# A nanobody against a Bacteroidota host attachment protein

The nanobody covered a surface of the Bacteroidota host attachment protein where helices, mixing hydrophobic and polar side chains, lay beside an exposed strand. Every structure, and every gain, loss or neutral effect described here, was computed rather than measured.

Target: MKTTKKLGIWMDHSMAHLMEFTSKHFEIETIESKLNNQEKNTNSAKSENSNFSKEKKQLFDYYKKIGEAIKNYKRVILFGPTDAKIELFNFLSEDTRFLKIKFEIKDTDKMTENQQHSFVKEYFSRA

Starting nanobody: DVQLVESGGGLVQAGGSLRLSCAASGFKIYTSGNYWGRQAPGKGREWVSGISGRLLQTAYASSVKGRFTISRDNAKNTLYLQMNNLKPEDTALYYCARKPSIGGPPPYWGQGTQVTVSS

Here is the predicted structure of the unmutated complex.
Amino acid sequence: MKTTKKLGIWMDHSMAHLMEFTSKHFEIETIESKLNNQEKNTNSAKSENSNFSKEKKQLFDYYKKIGEAIKNYKRVILFGPTDAKIELFNFLSEDTRFLKIKFEIKDTDKMTENQQHSFVKEYFSRA
Amino acid sequence: DVQLVESGGGLVQAGGSLRLSCAASGFKIYTSGNYWGRQAPGKGREWVSGISGRLLQTAYASSVKGRFTISRDNAKNTLYLQMNNLKPEDTALYYCARKPSIGGPPPYWGQGTQVTVSS
Repeated sequence: MKTTKKLGIWMDHSMAHLMEFTSKHFEIETIESKLNNQEKNTNSAKSENSNFSKEKKQLFDYYKKIGEAIKNYKRVILFGPTDAKIELFNFLSEDTRFLKIKFEIKDTDKMTENQQHSFVKEYFSRA
Repeated sequence: DVQLVESGGGLVQAGGSLRLSCAASGFKIYTSGNYWGRQAPGKGREWVSGISGRLLQTAYASSVKGRFTISRDNAKNTLYLQMNNLKPEDTALYYCARKPSIGGPPPYWGQGTQVTVSS
């Protein structure tokens, strides 16, 4: 059985834009980390015990949601400006549900949505 | 007393090949994921390739895909990076590390092994 399910994910620790590559157009889903709201509101030291534990759980929940959204894709390119994409790969790669996904990673600067779409289109247009 | 020691770097001409080794001690290398990173002079660290601990799933930076291969020998407790078709832009200090914890401190980078690719 042959599949063409391909996905680009632009992400950082705050949000992920999931861009499904199809023959005619992109379909886009956005998944947000709850960290984005808490970091703006607290502006507090990272060494506080309860805040650190909540932040770690929120990142786990964020990566878990991304995993559920992508589990049926065959090729995934992860790109973005932070280590979030590497953390996501590390999180998913210990779970048998994601073994068939071929992951590739690209460090990038911050991108506009148009730049993100162009990147994914160009990436999957190459053999 | 976890330790990772990199070796196998050197001077090589463009188009050549090198094989890097990362010997682990104080833990079994297969109990977690591992990765290679690199740092060119005056630049930040770049993630190059990773391999998962149990399931052997791999991923590569797009800049090295098709040229580099990560692998692991559990009996020798050693991680490898086979680098083919080397280019001058691959010149860097190469590091190995255990996978980072989510939300935790960055992984420890050892002293690394220098790879220099002449044109």

Numbering is sequential along each chain. At the start, the binder's CDR2 lay across target Phe89, Ser93, Glu94 and Leu99, while CDR3 set Ile102 among target Leu59, Phe60, Tyr63 and Phe91. Framework Tyr60 made a backbone hydrogen bond with target Ile105, and framework Lys65 a salt bridge with target Glu104. All edits were to the binder, and each mutant was compared with the working design, the best up to that point.

## S52F

With S52F in the sequence, predicted affinity was far lower. This CDR2 serine had touched target Ser93 and hydrogen-bonded to its backbone. The mutant could not be placed reliably, perhaps because the ring did not fit.

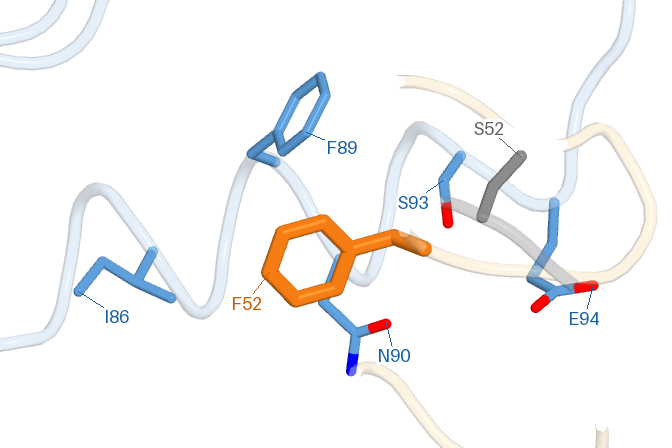
S52F, with the old side chain gray, the new one orange, and target residues including Phe89 and Ser93 blue. Here and below, any dashes link polar atoms that lie close in one sampled model; some don't hold up in repeat predictions, and the text doesn't count them.

## G53N and Q57G

Against the working design, G53N with Q57G sharply lowered predicted affinity. Binder Gly53 had hydrogen-bonded to target Glu94, and binder Gln57 to the backbone of target Phe98 and Ile101. Glycine cannot replace that glutamine's reach, but no dependable pose emerged, and either edit could have been responsible.

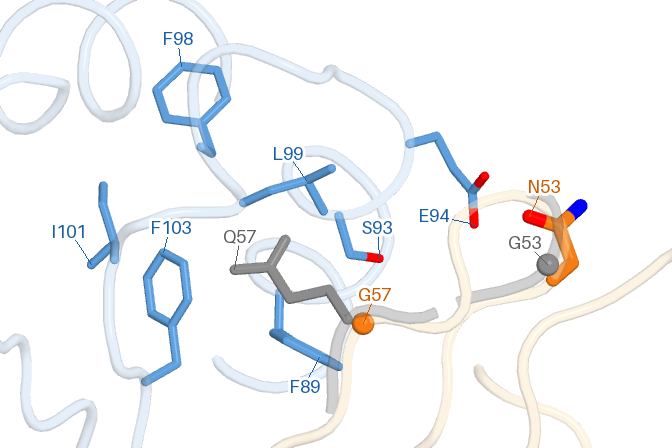
Q57G and G53N with target Glu94, Phe98 and Ile101.

## G50Y and L55Q

Under G50Y and L55Q, modelled binding was far worse. Binder Gly50 had grazed target Phe89, and binder Leu55 had rested against target Glu94, Asp95, Thr96 and Leu99. The pair added bulk and polarity to CDR2 and left the binding mode uncertain.

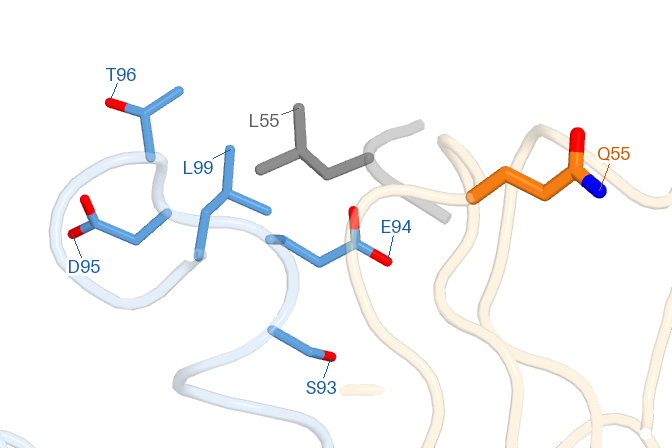
L55Q, overlaid on the earlier pose, with target Glu94 and Leu99.

## S52T and G103I

For S52T with G103I, the prediction was weaker binding. Binder Thr52 touched target Phe89 and Asn90 and hydrogen-bonded to target Ser93, while binder Ile103 reached target Phe60. However, binder Gly53 and Arg54 lost their backbone bonds to target Glu94, suggesting that CDR2 had shifted.

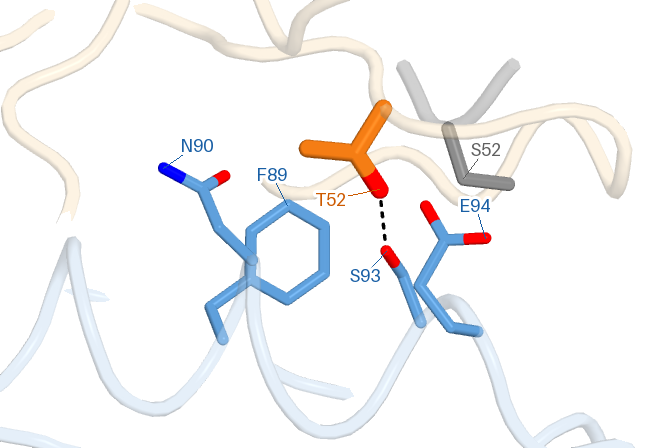
S52T with target Phe89, Asn90 and Ser93.

## Q57R and I102F

Once Q57R and I102F were in, computed affinity was lower. The arginine kept the glutamine's contacts, whereas binder Phe102 retained target Phe60 and Phe91 but lost Leu59 and Tyr63. A flat ring may have suited that patch less well, though CDR2 also lost some packing.

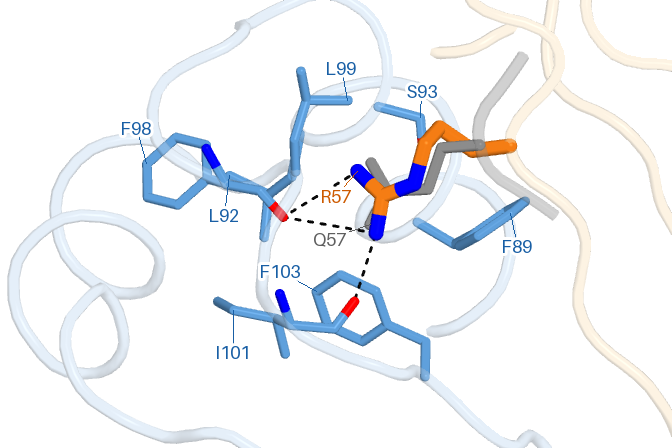
Q57R with target Phe89, Phe98 and Ile101.

## G50E and G103A

Relative to the working design, G50E with G103A greatly reduced predicted affinity. Both glycines had only brushed the target, the first at Phe89 and the second at Leu59 and Glu87. Burying a charge beside a phenylalanine could be costly, but there was no trustworthy pose to check.

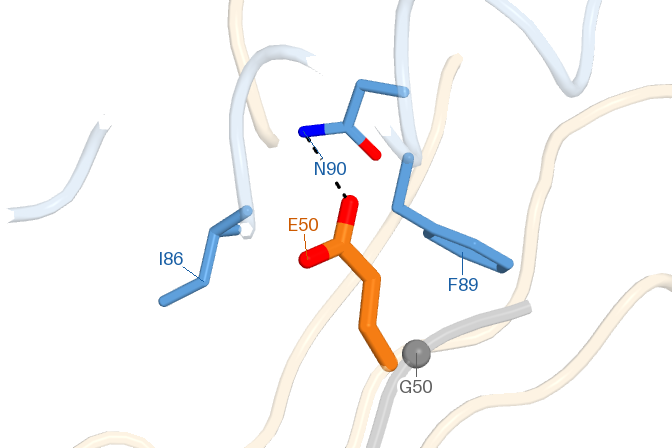
G50E with target Ile86, Phe89 and Asn90.

## G50Y

Under G50Y alone, predicted binding was far worse. Replacing the glycine beside target Phe89 was enough to leave the complex ill-defined, without help from L55Q. The glycine's value probably lay in the room it left.

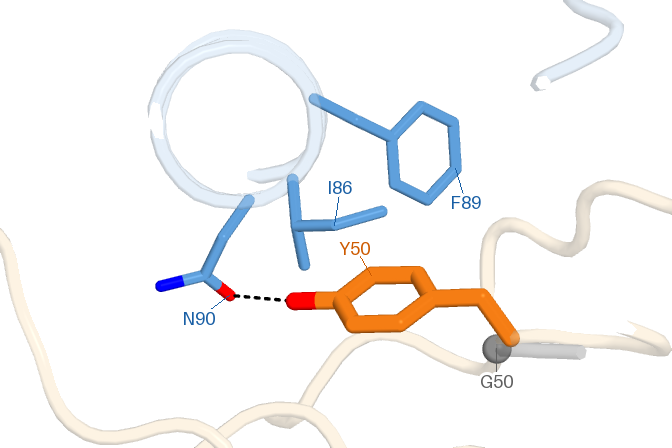
G50Y with target Ile86, Phe89 and Asn90.

## G50S and L55G

The computed verdict on G50S with L55G was much weaker binding. Serine added a little bulk near target Phe89, while glycine removed the side chain that had met target Thr96 and Leu99. No convincing pose remained, and the two effects could not be separated.

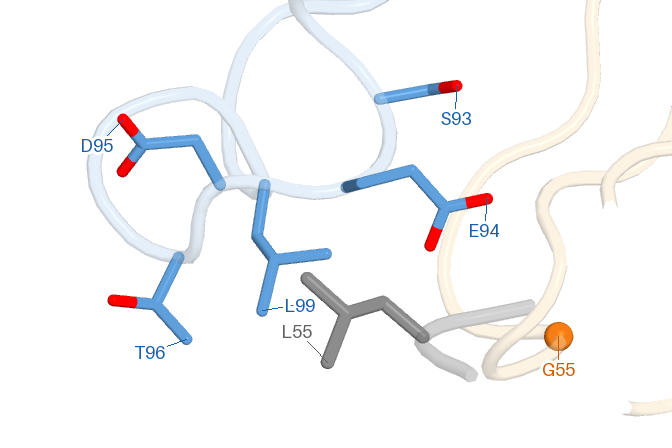
L55G, overlaid on the earlier pose, with target Thr96 and Leu99.

## K28S and L56G

With K28S and L56G in place, predicted affinity was higher, and this mutant became the working design. Neither position touched the target steadily before or after, so the effect was presumably indirect. Binder Pro100 gained packing on target Glu87, and binder Gln57 traded contact with target Phe89 for a bond to the backbone of target Leu99. Binder Arg54 lost its bond to target Glu94.

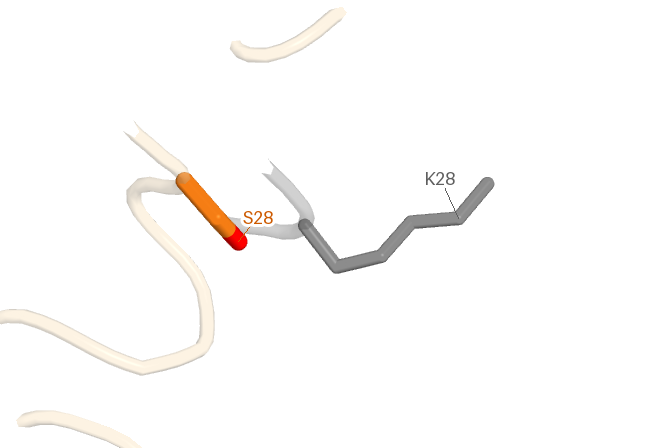
K28S, with no target residue close enough to draw.

## G50L and S52F

Compared with the new working design, G50L with S52F cut predicted affinity severely. Large hydrophobic side chains replaced small residues beside target Phe89 and Ser93, and the nanobody found no clear position. Crowding was again a plausible cause.

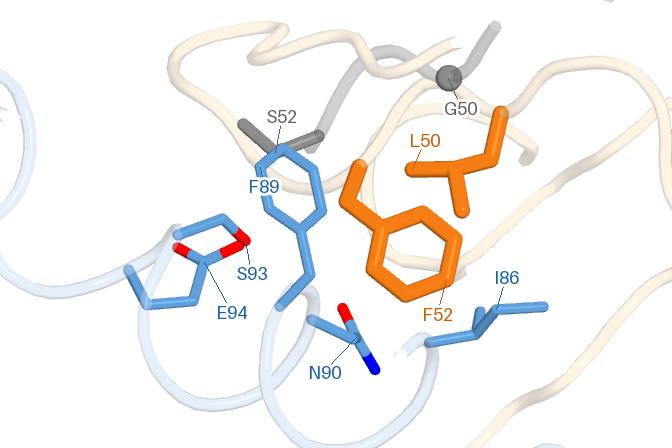
S52F and G50L with target Phe89 and Ser93.

## G50A and G53A

Under G50A and G53A, modelled binding was far poorer. Binder Ala50 packed against target Phe89, but binder Ala53 lost the backbone bond to target Glu94, and binder Gln57 switched a hydrogen bond from target Leu99 to Ser93. Just two methyl groups seemed enough to reseat the loop.

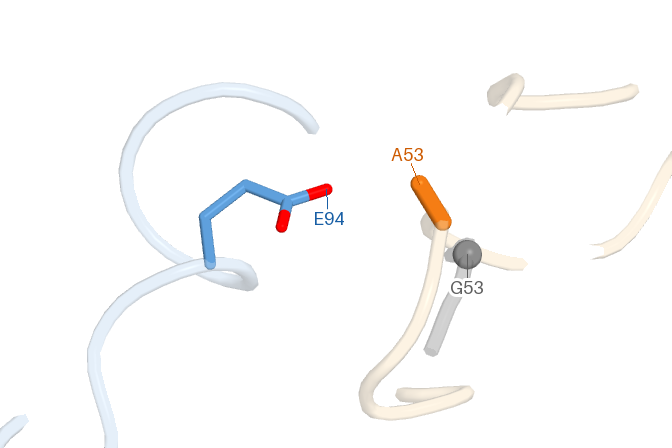
G53A with target Glu94.

## N34T and L55Y

For N34T with L55Y, the prediction was stronger binding, and both edits were carried forward. Binder position 34 made no lasting contact either way. Binder Tyr55 covered target Glu94, Thr96 and Leu99 but no longer Asp95, and binder Gly53 lost its bond to target Glu94. These contacts did not explain the gain.

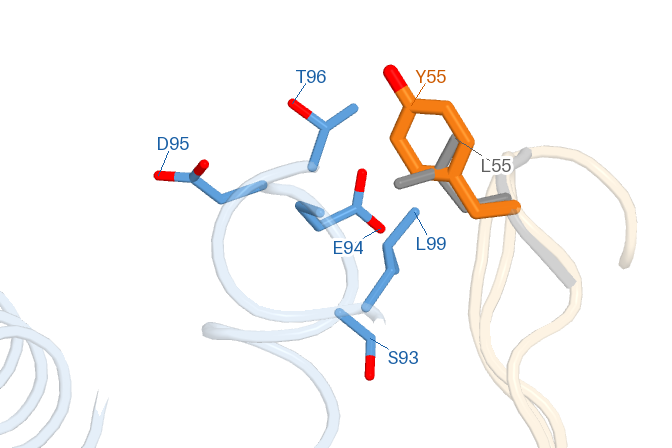
L55Y with target Glu94, Thr96 and Leu99.

## Q57L and I102H

Once Q57L and I102H were introduced, expected affinity was far lower. Binder Leu57 still packed, but its side chain could not hydrogen-bond to the target backbone. Binder His102 bonded to target Glu55 and left Phe60, Tyr63 and Phe91, probably a poor exchange for hydrophobic burial. Either loss could have mattered.

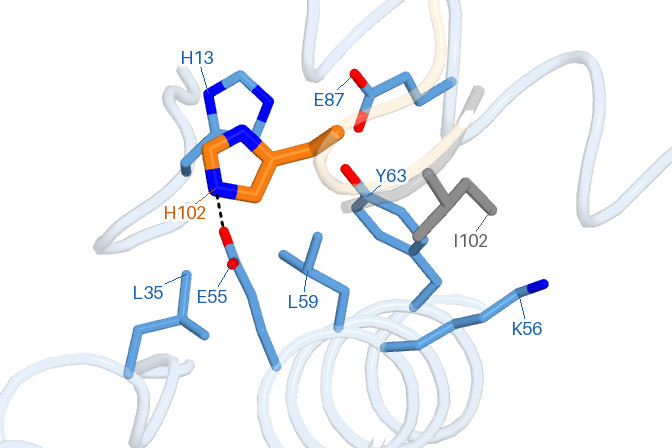
I102H with target Glu55, Leu59 and Tyr63.

## Y55A and K99R

Against the working design, Y55A with K99R left predicted affinity about level, and neither was kept. Binder Ala55 touched only target Leu99, while binder Arg99 met target Asn90 as the lysine had. Unless the edits offset each other, the tyrosine ring contributed little.

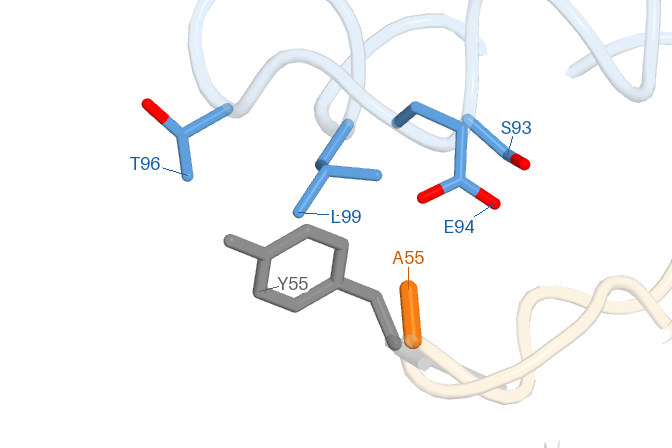
Y55A with target Glu94, Thr96 and Leu99.

## K99L

Under K99L, predicted binding was better, and the edit joined the working design. The CDR3 leucine kept the contact with target Asn90 and added Phe89, so a hydrophobic side chain apparently suited this spot better than a charged one. Elsewhere, binder Ala59 reached target Ile105, binder Ser62 reached target Tyr123, and binder Gln57 bonded to the backbone of target Phe98.

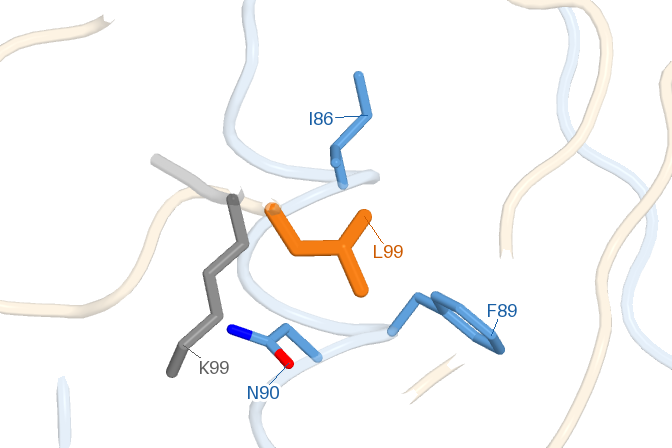
K99L with target Ile86, Phe89 and Asn90.

## L99H and P100Y

The computed call on L99H with P100Y was far weaker binding. Binder His99 lost target Phe89, and binder Tyr100 gained a hydrogen bond to target Asp83 but gave up the backbone bond to target Asn90. The disturbance seemed to spread to CDR2, where Gln57 lost its bonds to target Phe98 and Ile101.

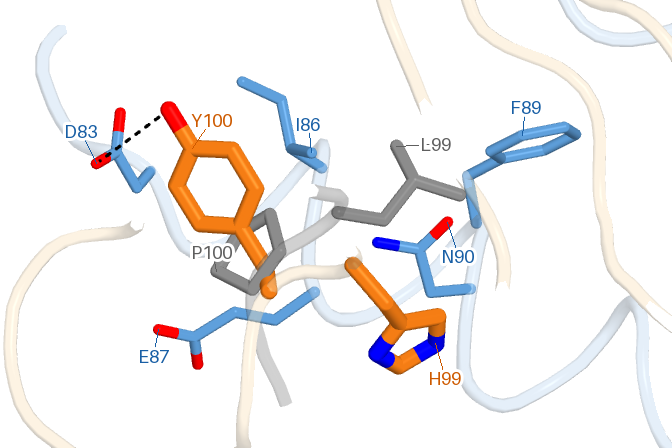
P100Y and L99H with target Asp83, Phe89 and Asn90.

## A59V and P100H

With A59V and P100H in the sequence, predicted affinity was lower. Binder His100 bonded to target Asp83 and kept the bond to target Asn90, but left Glu87. Binder Val59 added contact with target Glu104, while neighbouring framework Tyr60 lost its backbone bond to target Ile105. The valine may have wedged the backbones apart, though it was not tested alone.

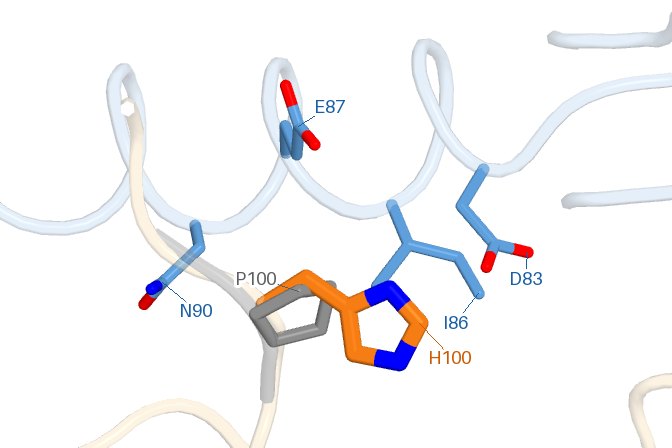
P100H with target Asp83, Ile86 and Asn90.

## L99V and I102T

Relative to the working design, L99V with I102T lowered modelled affinity steeply. Binder Val99 touched target Ile86 instead of Phe89, and binder Thr102 kept only target Leu59. Both side chains were probably too short for their former partners, and binder Gln57 again lost its bonds to target Phe98 and Ile101.

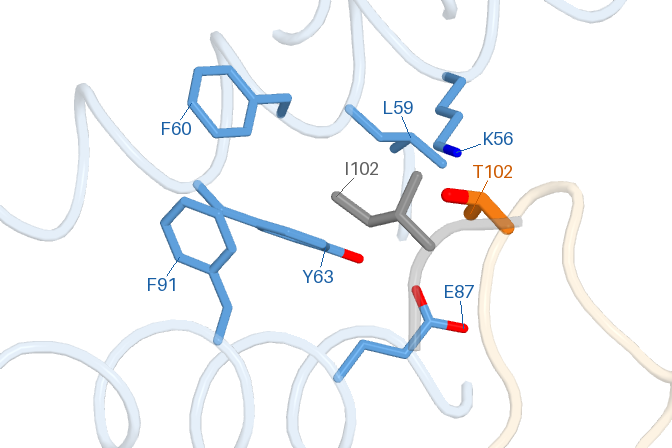
I102T with target Leu59, Phe60, Tyr63 and Phe91.

## K28S, N34T, L55Y, L56G and K99L together

The best design carried these five edits. It had a confidently modelled interface and was predicted to bind far better than the start.

Final nanobody: DVQLVESGGGLVQAGGSLRLSCAASGFSIYTSGTYWGRQAPGKGREWVSGISGRYGQTAYASSVKGRFTISRDNAKNTLYLQMNNLKPEDTALYYCARLPSIGGPPPYWGQGTQVTVSS

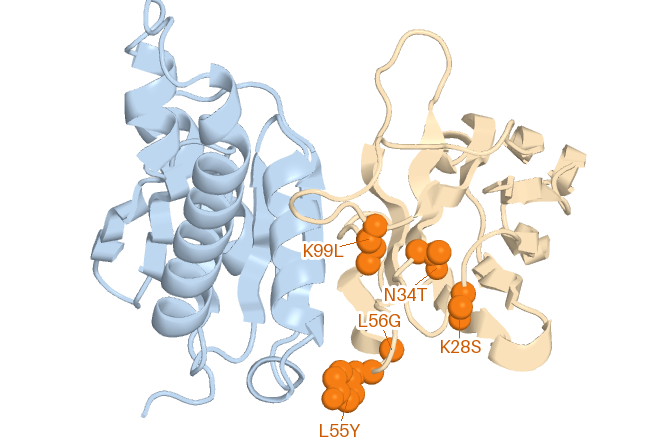
The final complex, with the target pale blue, the binder pale orange, and side chains that differ from the start as orange spheres.

## What the target wanted from a binder

In CDR3, the predictions favored aliphatic side chains with enough reach: leucine at 99 against target Phe89, and isoleucine at 102 against target Leu59, Phe60, Tyr63 and Phe91. Between them, binder Pro100 packed against target Ile86 and Glu87.

In CDR2, they favored small residues, Gly50 and Ser52 most clearly, with Gly53 and Ala59 supported only by paired edits. Paired edits also favored binder Gln57, which bonded to the target backbone, while position 55 appeared more tolerant. Framework Trp47, Tyr60 and Lys65 engaged the target strand around Ile105 but were never varied.

The predictions argued against bulk at binder positions 50 and 52, and against shorter or polar replacements at 99 and 102. New hydrogen bonds to outlying acidic residues did not rescue mutants that had lost central packing or backbone bonds.